# Mutating a nanobody against RusA

The target was crossover junction endodeoxyribonuclease RusA, an enzyme that cuts Holliday junctions in DNA. Its site combined charged and polar helical surfaces, strands bearing aromatic and basic side chains, and partly hydrophobic loops.

Target sequence: MVKIILDAEIPLSPPSVNTYWRANGNRRFITPKGVKFKKDMGYWVKPVMSDKRLKCELTLHFATKRKADIDNFTKAIFDSLVQNGLCVDDEQFDELHIKRGEVIKGGLIKIRVIEI

Starting nanobody sequence: EVQLVESGGGLVQPGGSLRLSCAASGFTDDDYTDSWVRQAPGKGLEWIGRIDSDGDTRYNPSLKSLVTISRDNSKNTLYLQMNSLRAEDTATYYCARYDEYDPSRAYWGQGTTVTVSS

Backbone model:
């Protein structure tokens, strides 16, 4: 029996590498926008602390038609789930299904996380 | 070598208060998100809350008024203040650190045990 631990339409713009991280020399720092994204994700995340193997289904609705690689946003999303207590460690994700949705003003992240 | 070490656990009477510490050593970056997690005997893990790299906190809604997380960066120490303790707060308490520079890895301490009993 499948157990869904997150199923939400989150009205946040998907974060990009350039939005989430800033380089300083050969090191990276989380930006204030990256910190805010993690905090904002927390309002939709129940801290269930799942220790099971996980499947993640994502539909990314970008705010504009600008070109973006859809896999560039996965790390920020997974970090946000772990740091808001959905699960213990992002290595728990065995499956990831990502698709691009239609452009939505302000962006939208449709997310489902399933224990497998 | 990086290390997180919890301390301050022990036996406390119902209604009492306790402050747990988590000493961090060997970490070379300065941007961390730190969390407290607990596990009651025979139960699963329960997320208590986190303190972000900018100092803002977020708590498990079921524990919100009972706990406070703080961090003293000059001492590399994370704290958990617990008030009005009850028997159901008996658990092993863990700190966890997420390095914002190397975001793929979380580090865990060994835990400190709190027993709430009269």
């Amino acid at each position: 029996m499948v157990k869904i631990i997150l199923d939400a339409e989150i009205p946040l713009s998907p974060p990009s590498v350039n939005t989430y991280w800033r380089a300083n020399g050969n090191r990276r720092f989380i930006t204030p926008k990256g910190v805010k994204f993690k905090k904002d994700m927390g309002y939709w995340v129940k801290p269930v602390m799942s220790d099971k193997r996980l499947k993640c289904e994502l539909t990314l609705h970008f705010a504009t038609k600008r070109k973006a690689d859809i896999d560039n946003f996965t790390k920020a999303i997974f970090d946000s789930l772990v740091q808001n207590g959905l699960c213990v460690d992002d290595e728990q994700f065995d499956e990831l299904h990502i698709k691009r949705g239609e452009v939505i003003k302000g962006g939208l992240i449709k997310i489902r996380v399933i224990e497998i | 070598e990086v290390q997180l070490v919890e301390s301050g656990g022990g036996l406390v009477q119902p209604g009492g208060s306790l402050r747990l510490s988590c000493a961090a050593s060997g970490f070379t970056d300065d941007d961390y998100t730190d969390s407290w997690v607990r596990q009651a005997p025979g139960k699963g893990l329960e997320w208590i809350g986190r303190i972000d790299s900018d100092g803002d906190t977020r708590y498990n809604p079921s524990l919100k008024s009972l706990v406070t997380i703080s961090r003293d960066n000059s001492k590399n120490t994370l704290y958990l203040q617990m008030n009005s303790l009850r028997a159901e707060d008996t658990a092993t308490y863990y700190c966890a650190r997420y390095d914002e520079y190397d975001p793929s890895r979380a580090y865990w301490g060994q835990g400190t045990t709190v027993t709430v009993s009269s």

All structures, and all judgments of whether binding rose, fell or held steady, came from computation rather than experiment. Residues are numbered sequentially along each chain, not by an antibody scheme.

In the starting model, the nanobody's framework lay against target P47, M49 and V88. Among its binding loops, CDR1 reached target R27, K38 and Q83, CDR2 faced K39 and N84, and CDR3 spanned the strands and the helix bearing D79. Below, the parent is the best design at that point. Mutated residues belong to the nanobody, and the residues they touch belong to the target.

1. The first mutant combined D56G and R58H in CDR2 with Y98T and E100D in CDR3. D56 had paired with target K39, R58 had hydrogen-bonded to the G42 backbone, Y98 had touched D79 and Q83, and E100 had met I30 and K38. The predicted effect was strongly negative. No reliable pose emerged, perhaps because the shorter side chains could not reach these partners.

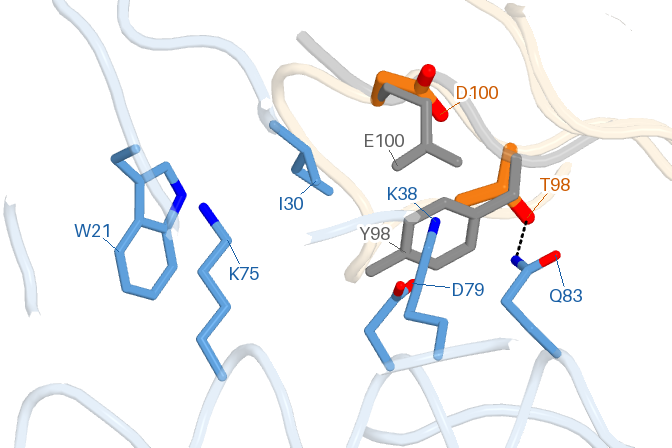
E100D and Y98T near target I30, K38, D79 and Q83, with old side chains gray, new ones orange and target residues blue. These views use one predicted model apiece and draw its polar contacts as dashes; the description keeps to bonds found in a majority of the models.

2. D29L replaced a CDR1 aspartate paired with target R27, and R50N a CDR2 arginine that rested on Q83 and hydrogen-bonded to N84. This mutant was predicted to bind far worse. Its placement was uncertain, and the cost could not be assigned to either mutation.

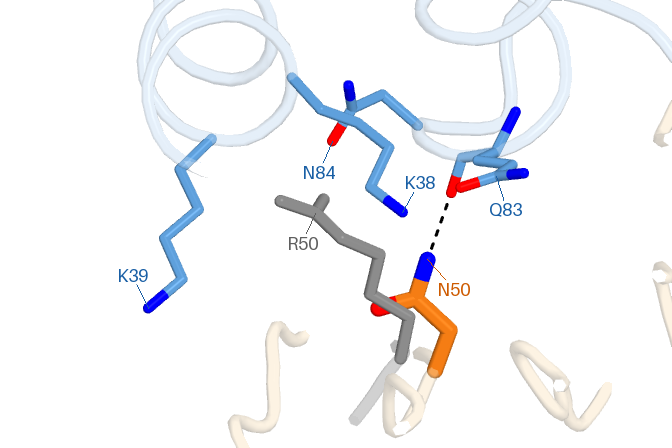
R50N beside target K38, K39, Q83 and N84.

3. Next came D34M, D54E, Y98R and R105T. D54 in CDR2 had formed a salt bridge with target K39, and Y98 a hydrogen bond to D79, while D34 in CDR1 and R105 in CDR3 had no lasting partners. Together they were predicted to destabilize the complex greatly. Without a dependable pose, contacts offered no explanation.

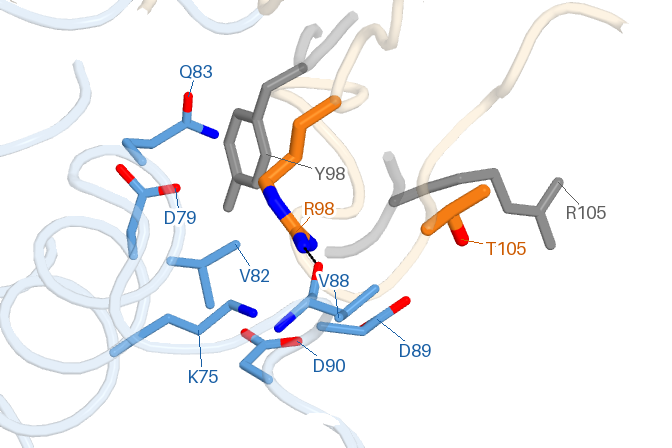
Y98R and R105T near target D79, V82, D89 and D90.

4. T33G in CDR1 accompanied R50S, D54L and Y98R. T33 had hydrogen-bonded to target K38 and Q83, R50 to N84 and Y98 to D79, while D54 had paired with K39. The predicted effect was negative. R98 formed salt bridges with D79 and D90, and L54 met I30, but G33 and S50 only grazed Q83, and nanobody R58 left G42. The new charge pairs apparently did not make up for the looser packing.

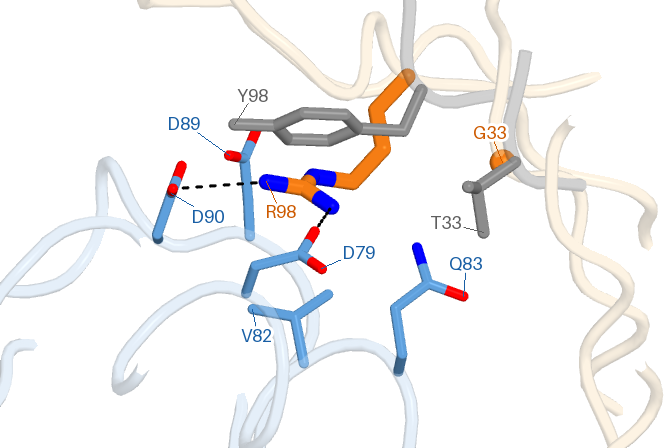
Y98R and T33G near target D79, Q83 and D90, with the parent superimposed on the mutant's pose.

5. Y98P and Y101H exchanged CDR3 tyrosines, the former lying against target D79 and Q83 and the latter against R27 and R28. Predicted binding was much worse, and the starting design remained the parent. The mutant could not be placed with confidence. Proline restricts the backbone and may have distorted the loop, although its effect was not isolated.

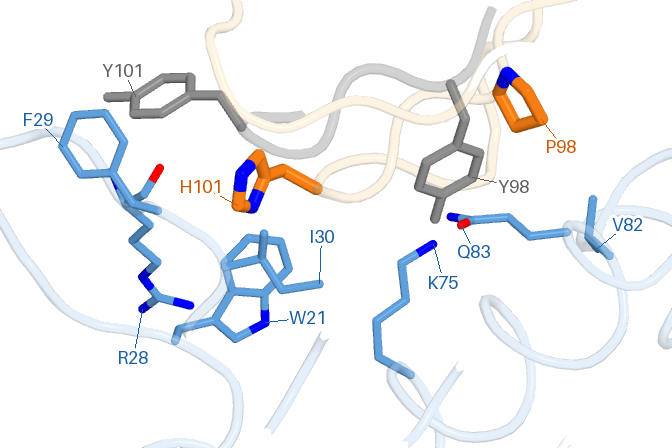
Y98P and Y101H overlaid on the parent's pose, near target W21, R28, F29 and Q83.

6. Y98R was paired with D102E, also in CDR3. Y98 had hydrogen-bonded to target D79, whereas D102 had no consistent contact. The predicted effect was positive, and this mutant became the parent. R98 formed a salt bridge with D89, while E102 lay against W21, paired with K75 and bonded backbone to backbone with R28. Nanobody R50 and E100 also gained hydrogen bonds to the target backbone. Arginine plausibly suited the acidic patch while glutamate added reach, though Y98R had not been enough in mutants 3 and 4.

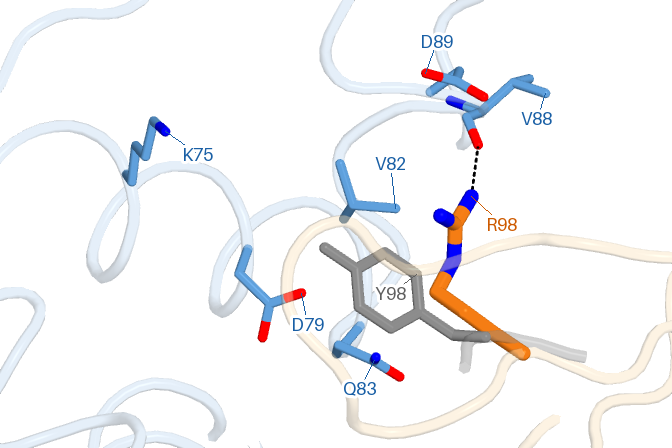
Y98R among target D79, Q83, V88 and D89.

7. D31E, T33V, D56W and Y101N spanned all three loops. D31 had lacked a regular partner, T33 had hydrogen-bonded to target K38, D56 had paired with K39, and Y101 had covered R27, R28 and F29. The set was predicted to stabilize the complex and was carried forward. E31 brushed F29, V33 packed against Q83, W56 lay on K39, and N101 touched F29 and hydrogen-bonded to the I30 backbone. These contacts may have outweighed the loss of salt bridges from nanobody D52 and R98 and of a backbone bond from its E100.

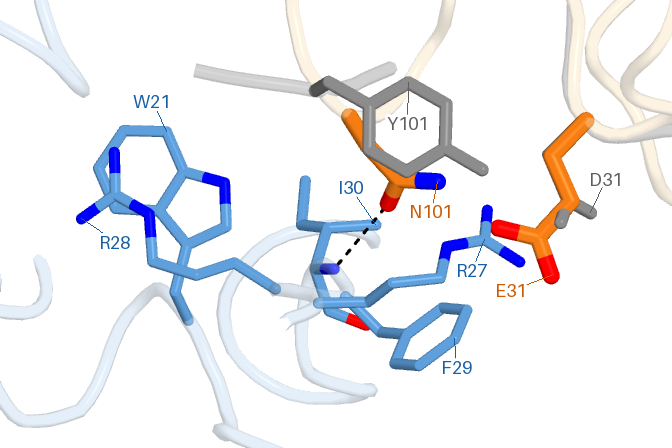
Y101N and D31E beside target R27, R28, F29 and I30.

8. The reversions E31D, W56D and N101Y came with R105T. E31 had skimmed target F29, W56 had rested on K39, N101 had bonded to I30, and R105 had just reached D89. Their predicted effect was strongly negative. D56 regained its salt bridge with K39, but Y101 hardly met F29 and I30, and D31 and T105 had no stable partners. Restoring the charge pair seemingly could not offset the contacts given up.

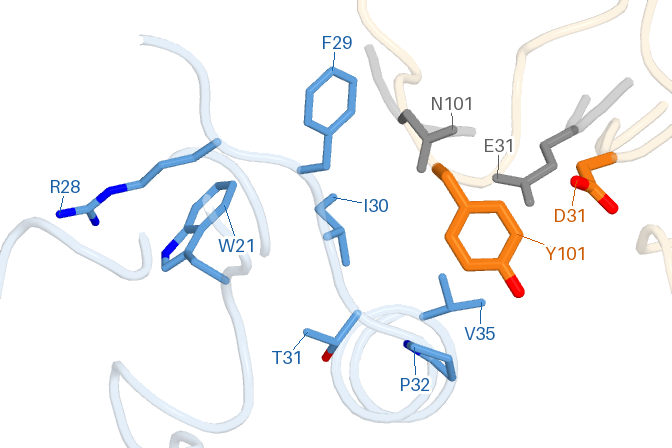
N101Y and E31D near target F29, I30, T31 and P32.

9. R50Y and S104K replaced a CDR2 residue hydrogen-bonded to target N84 and a CDR3 residue hydrogen-bonded to K75. The mutant was predicted to bind better and took over as parent. Y50 packed against Q83, K104 had no persistent contact, and the salt bridge to target K39 passed from nanobody D54 to D52. A neutral ring may have suited this lysine-flanked surface better than arginine, but neither mutation was tested alone.

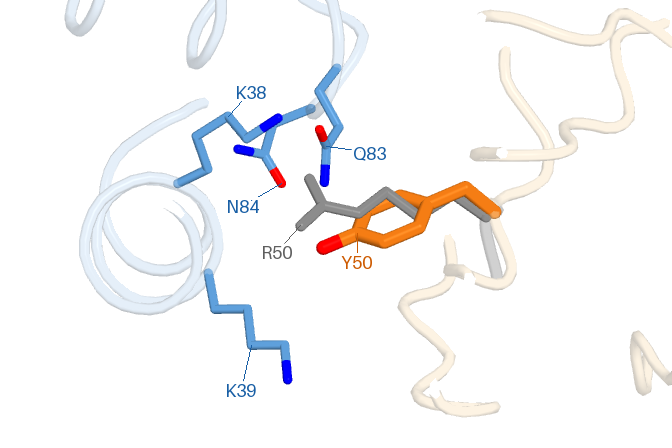
R50Y beside target K38, K39, Q83 and N84.

10. R58Q was tried with N101Y. R58 had both packed against target G42 and bonded to its backbone, while N101 had touched F29 and hydrogen-bonded with W21 and I30. The pair was predicted to destabilize the complex severely. Q58 kept the bond to G42 without the packing, and Y101 retained only F29. The missing hydrogen bonds at the strands were a plausible cause.

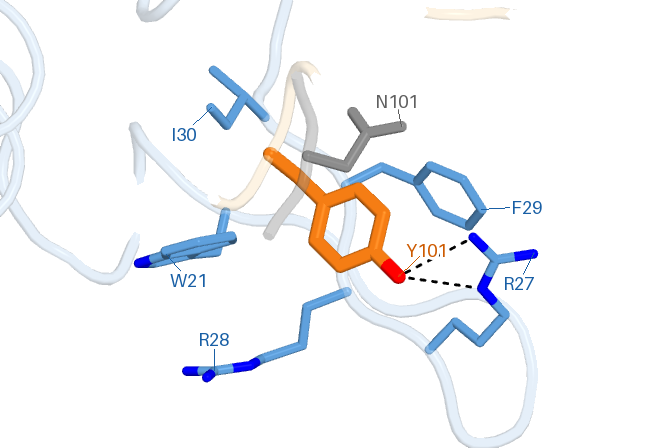
N101Y among target W21, R28, F29 and I30.

11. This mutant carried D29G, V33T, R58N and R105E. D29 and R105 had formed salt bridges with target R27 and D89, respectively, while V33 had touched Q83 and R58 had held G42. It was predicted to bind far worse. T33 stayed on Q83 and N58 bonded to N84, but G29 and E105 lacked steady contacts. The lost salt bridges probably mattered, and E105 may have been repelled by target D89 and E91.

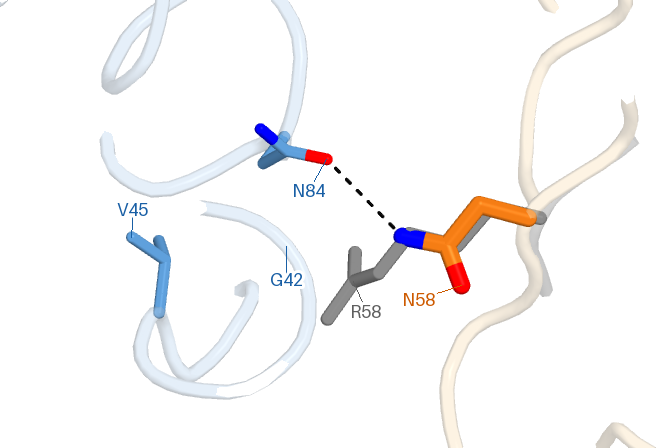
R58N near target G42, V45 and N84.

12. Y50S and R58N shortened CDR2 side chains that had rested on target Q83 and G42. The predicted effect was large and negative. No trustworthy pose resulted, possibly because serine and asparagine were too small to fill this part of the interface.

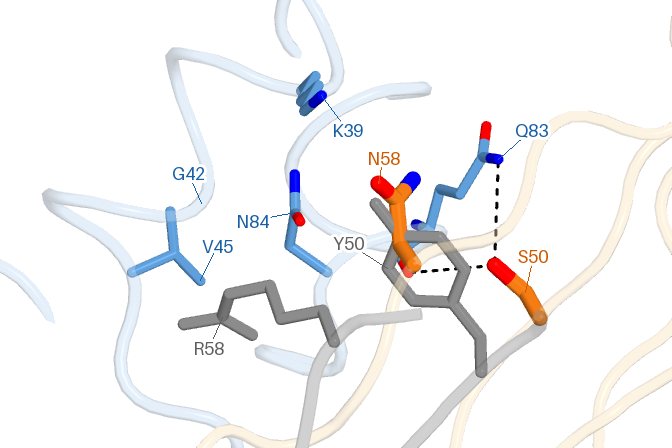
R58N and Y50S near target G42, Q83 and N84.

13. E31I changed a residue that had lightly touched target F29, and N101D one that had engaged W21, F29 and I30. The mutant was predicted to bind worse. I31 packed against F29, and nanobody E100 gained contacts with I30 and K38, but D101 only skimmed the strands. Aspartate resembles asparagine in shape but lacks its side-chain hydrogen-bond donor, which may explain the lost bond to I30.

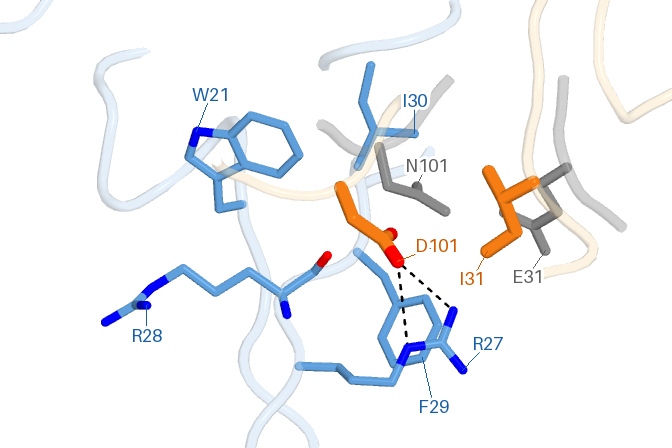
N101D and E31I beside target W21, R27, F29 and I30.

14. D29F and N101F put phenylalanines in place of the aspartate paired with target R27 and the asparagine bonded to W21 and I30. They were predicted to destabilize the complex. F29 of the nanobody found no regular partner, while F101 lay against target W21, R28, F29 and I30. Broad packing apparently did not replace the polar contacts lost at these positions.

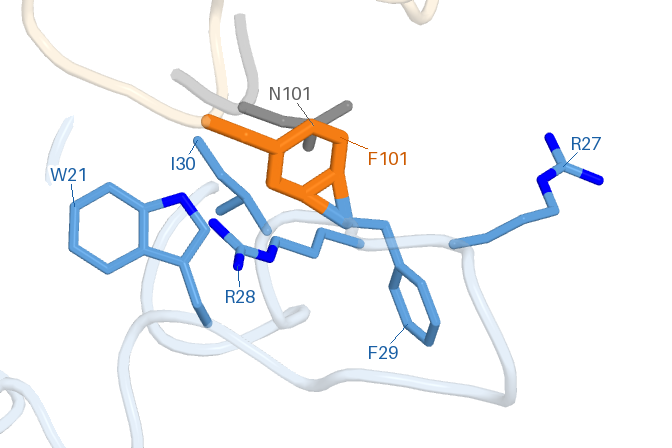
N101F among target W21, R28, F29 and I30.

15. V33E and Y50Q altered residues that had both leaned on target Q83. Predicted binding was far worse. The modelling settled on no clear pose; a likely reason was that flexible polar side chains, one of them charged, were costly to bury where valine and tyrosine had been.

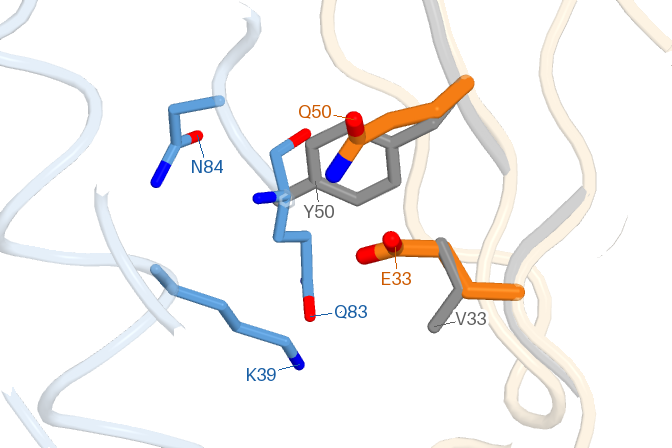
Y50Q and V33E overlaid on the parent's pose, near target K39, Q83 and N84.

16. N101Y was combined with R105T. N101 had hydrogen-bonded with target W21 and I30, and R105 had paired with D89 and touched E91. The predicted effect was strongly negative. Y101 spread over target F29, I30, T31 and V35 and made a backbone bond with I30, while T105 lost touch with the acidic patch. Losing W21, D89 or both may have been responsible.

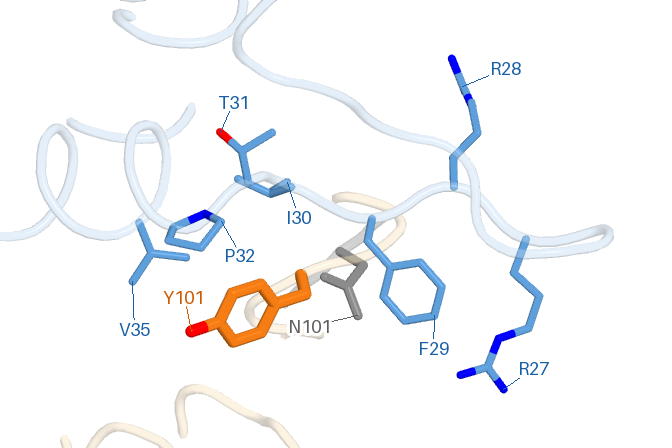
N101Y near target F29, I30, T31 and V35.

17. V33T and N101Y restored starting residues where valine had touched target Q83 and asparagine had held W21, F29 and I30. The mutant was predicted to bind much worse. T33 hydrogen-bonded to Q83 and Y101 to R27, but the bonds to W21 and I30 disappeared, as did the salt bridge from nanobody R105 to D89. That distant loss suggested a wider shift in CDR3.

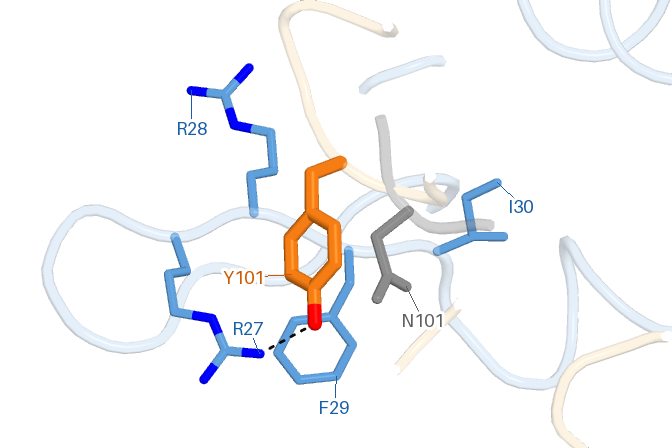
N101Y beside target R27, R28, F29 and I30.

18. Y50R and N101Y replaced the tyrosine on target Q83 and the asparagine at W21, F29 and I30. A large destabilization of the complex was predicted. R50 bonded to Q83 and N84, while Y101 made a backbone bond with I30 and lay on target T31, P32 and V35. Nanobody D29 lost R27, although salt bridges formed elsewhere. The rearranged interface seemingly fitted less well despite its new polar contacts.

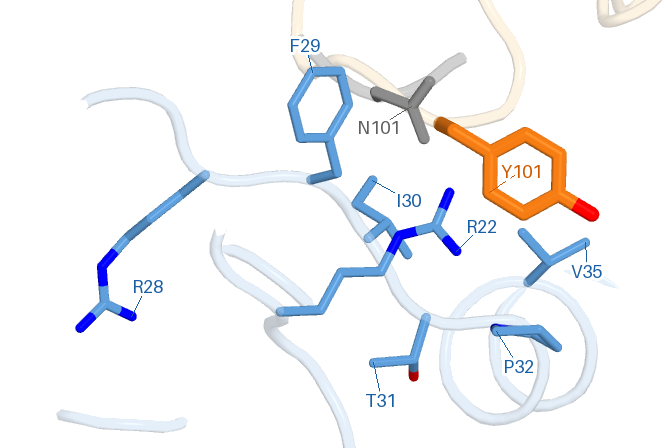
N101Y near target I30, T31, P32 and V35.

The best design was mutant 9, which carried D31E, T33V, R50Y, D56W, Y98R, Y101N, D102E and S104K. It was predicted to bind far better than the starting nanobody, and its interface was modelled with confidence.

Final sequence: EVQLVESGGGLVQPGGSLRLSCAASGFTDDEYVDSWVRQAPGKGLEWIGYIDSDGWTRYNPSLKSLVTISRDNSKNTLYLQMNSLRAEDTATYYCARRDENEPKRAYWGQGTTVTVSS

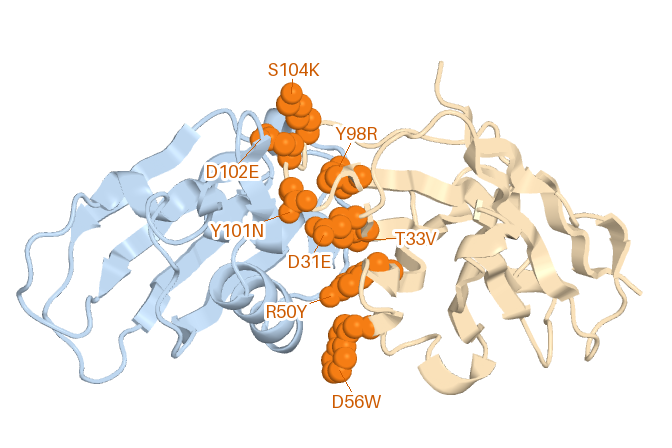
The whole final complex, with the target pale blue, the nanobody pale orange and side chains that differ from the start as orange spheres.

Because mutations always came in groups, the preferences at single positions remain inferences. In CDR3, the predictions favored asparagine at 101, where it touched target F29 and hydrogen-bonded with W21 and I30. They also favored complementary charges, with nanobody E102 against target R28 and nanobody R105 against target D89. Arginine at 98 ended up bonded to the backbone of target V88.

Elsewhere, the predictions favored valine at 33 and tyrosine at 50 against target Q83, tryptophan at 56 and aspartate at 52 against K39, a long arginine at 58 reaching G42, and aspartate at 29 facing R27. Nanobody framework residues V37, L45, W47, N60 and P61 covered the target loop around P47 and M49, but were never varied.

The predictions went against designs that replaced N101 with an aromatic or acidic residue, shortened R58, put small side chains at 50, made position 33 polar again, or gave up the acid at 29 or the base at 105. Overall, they favored close packing on the helices, hydrogen bonds to the strands and matched charges around them.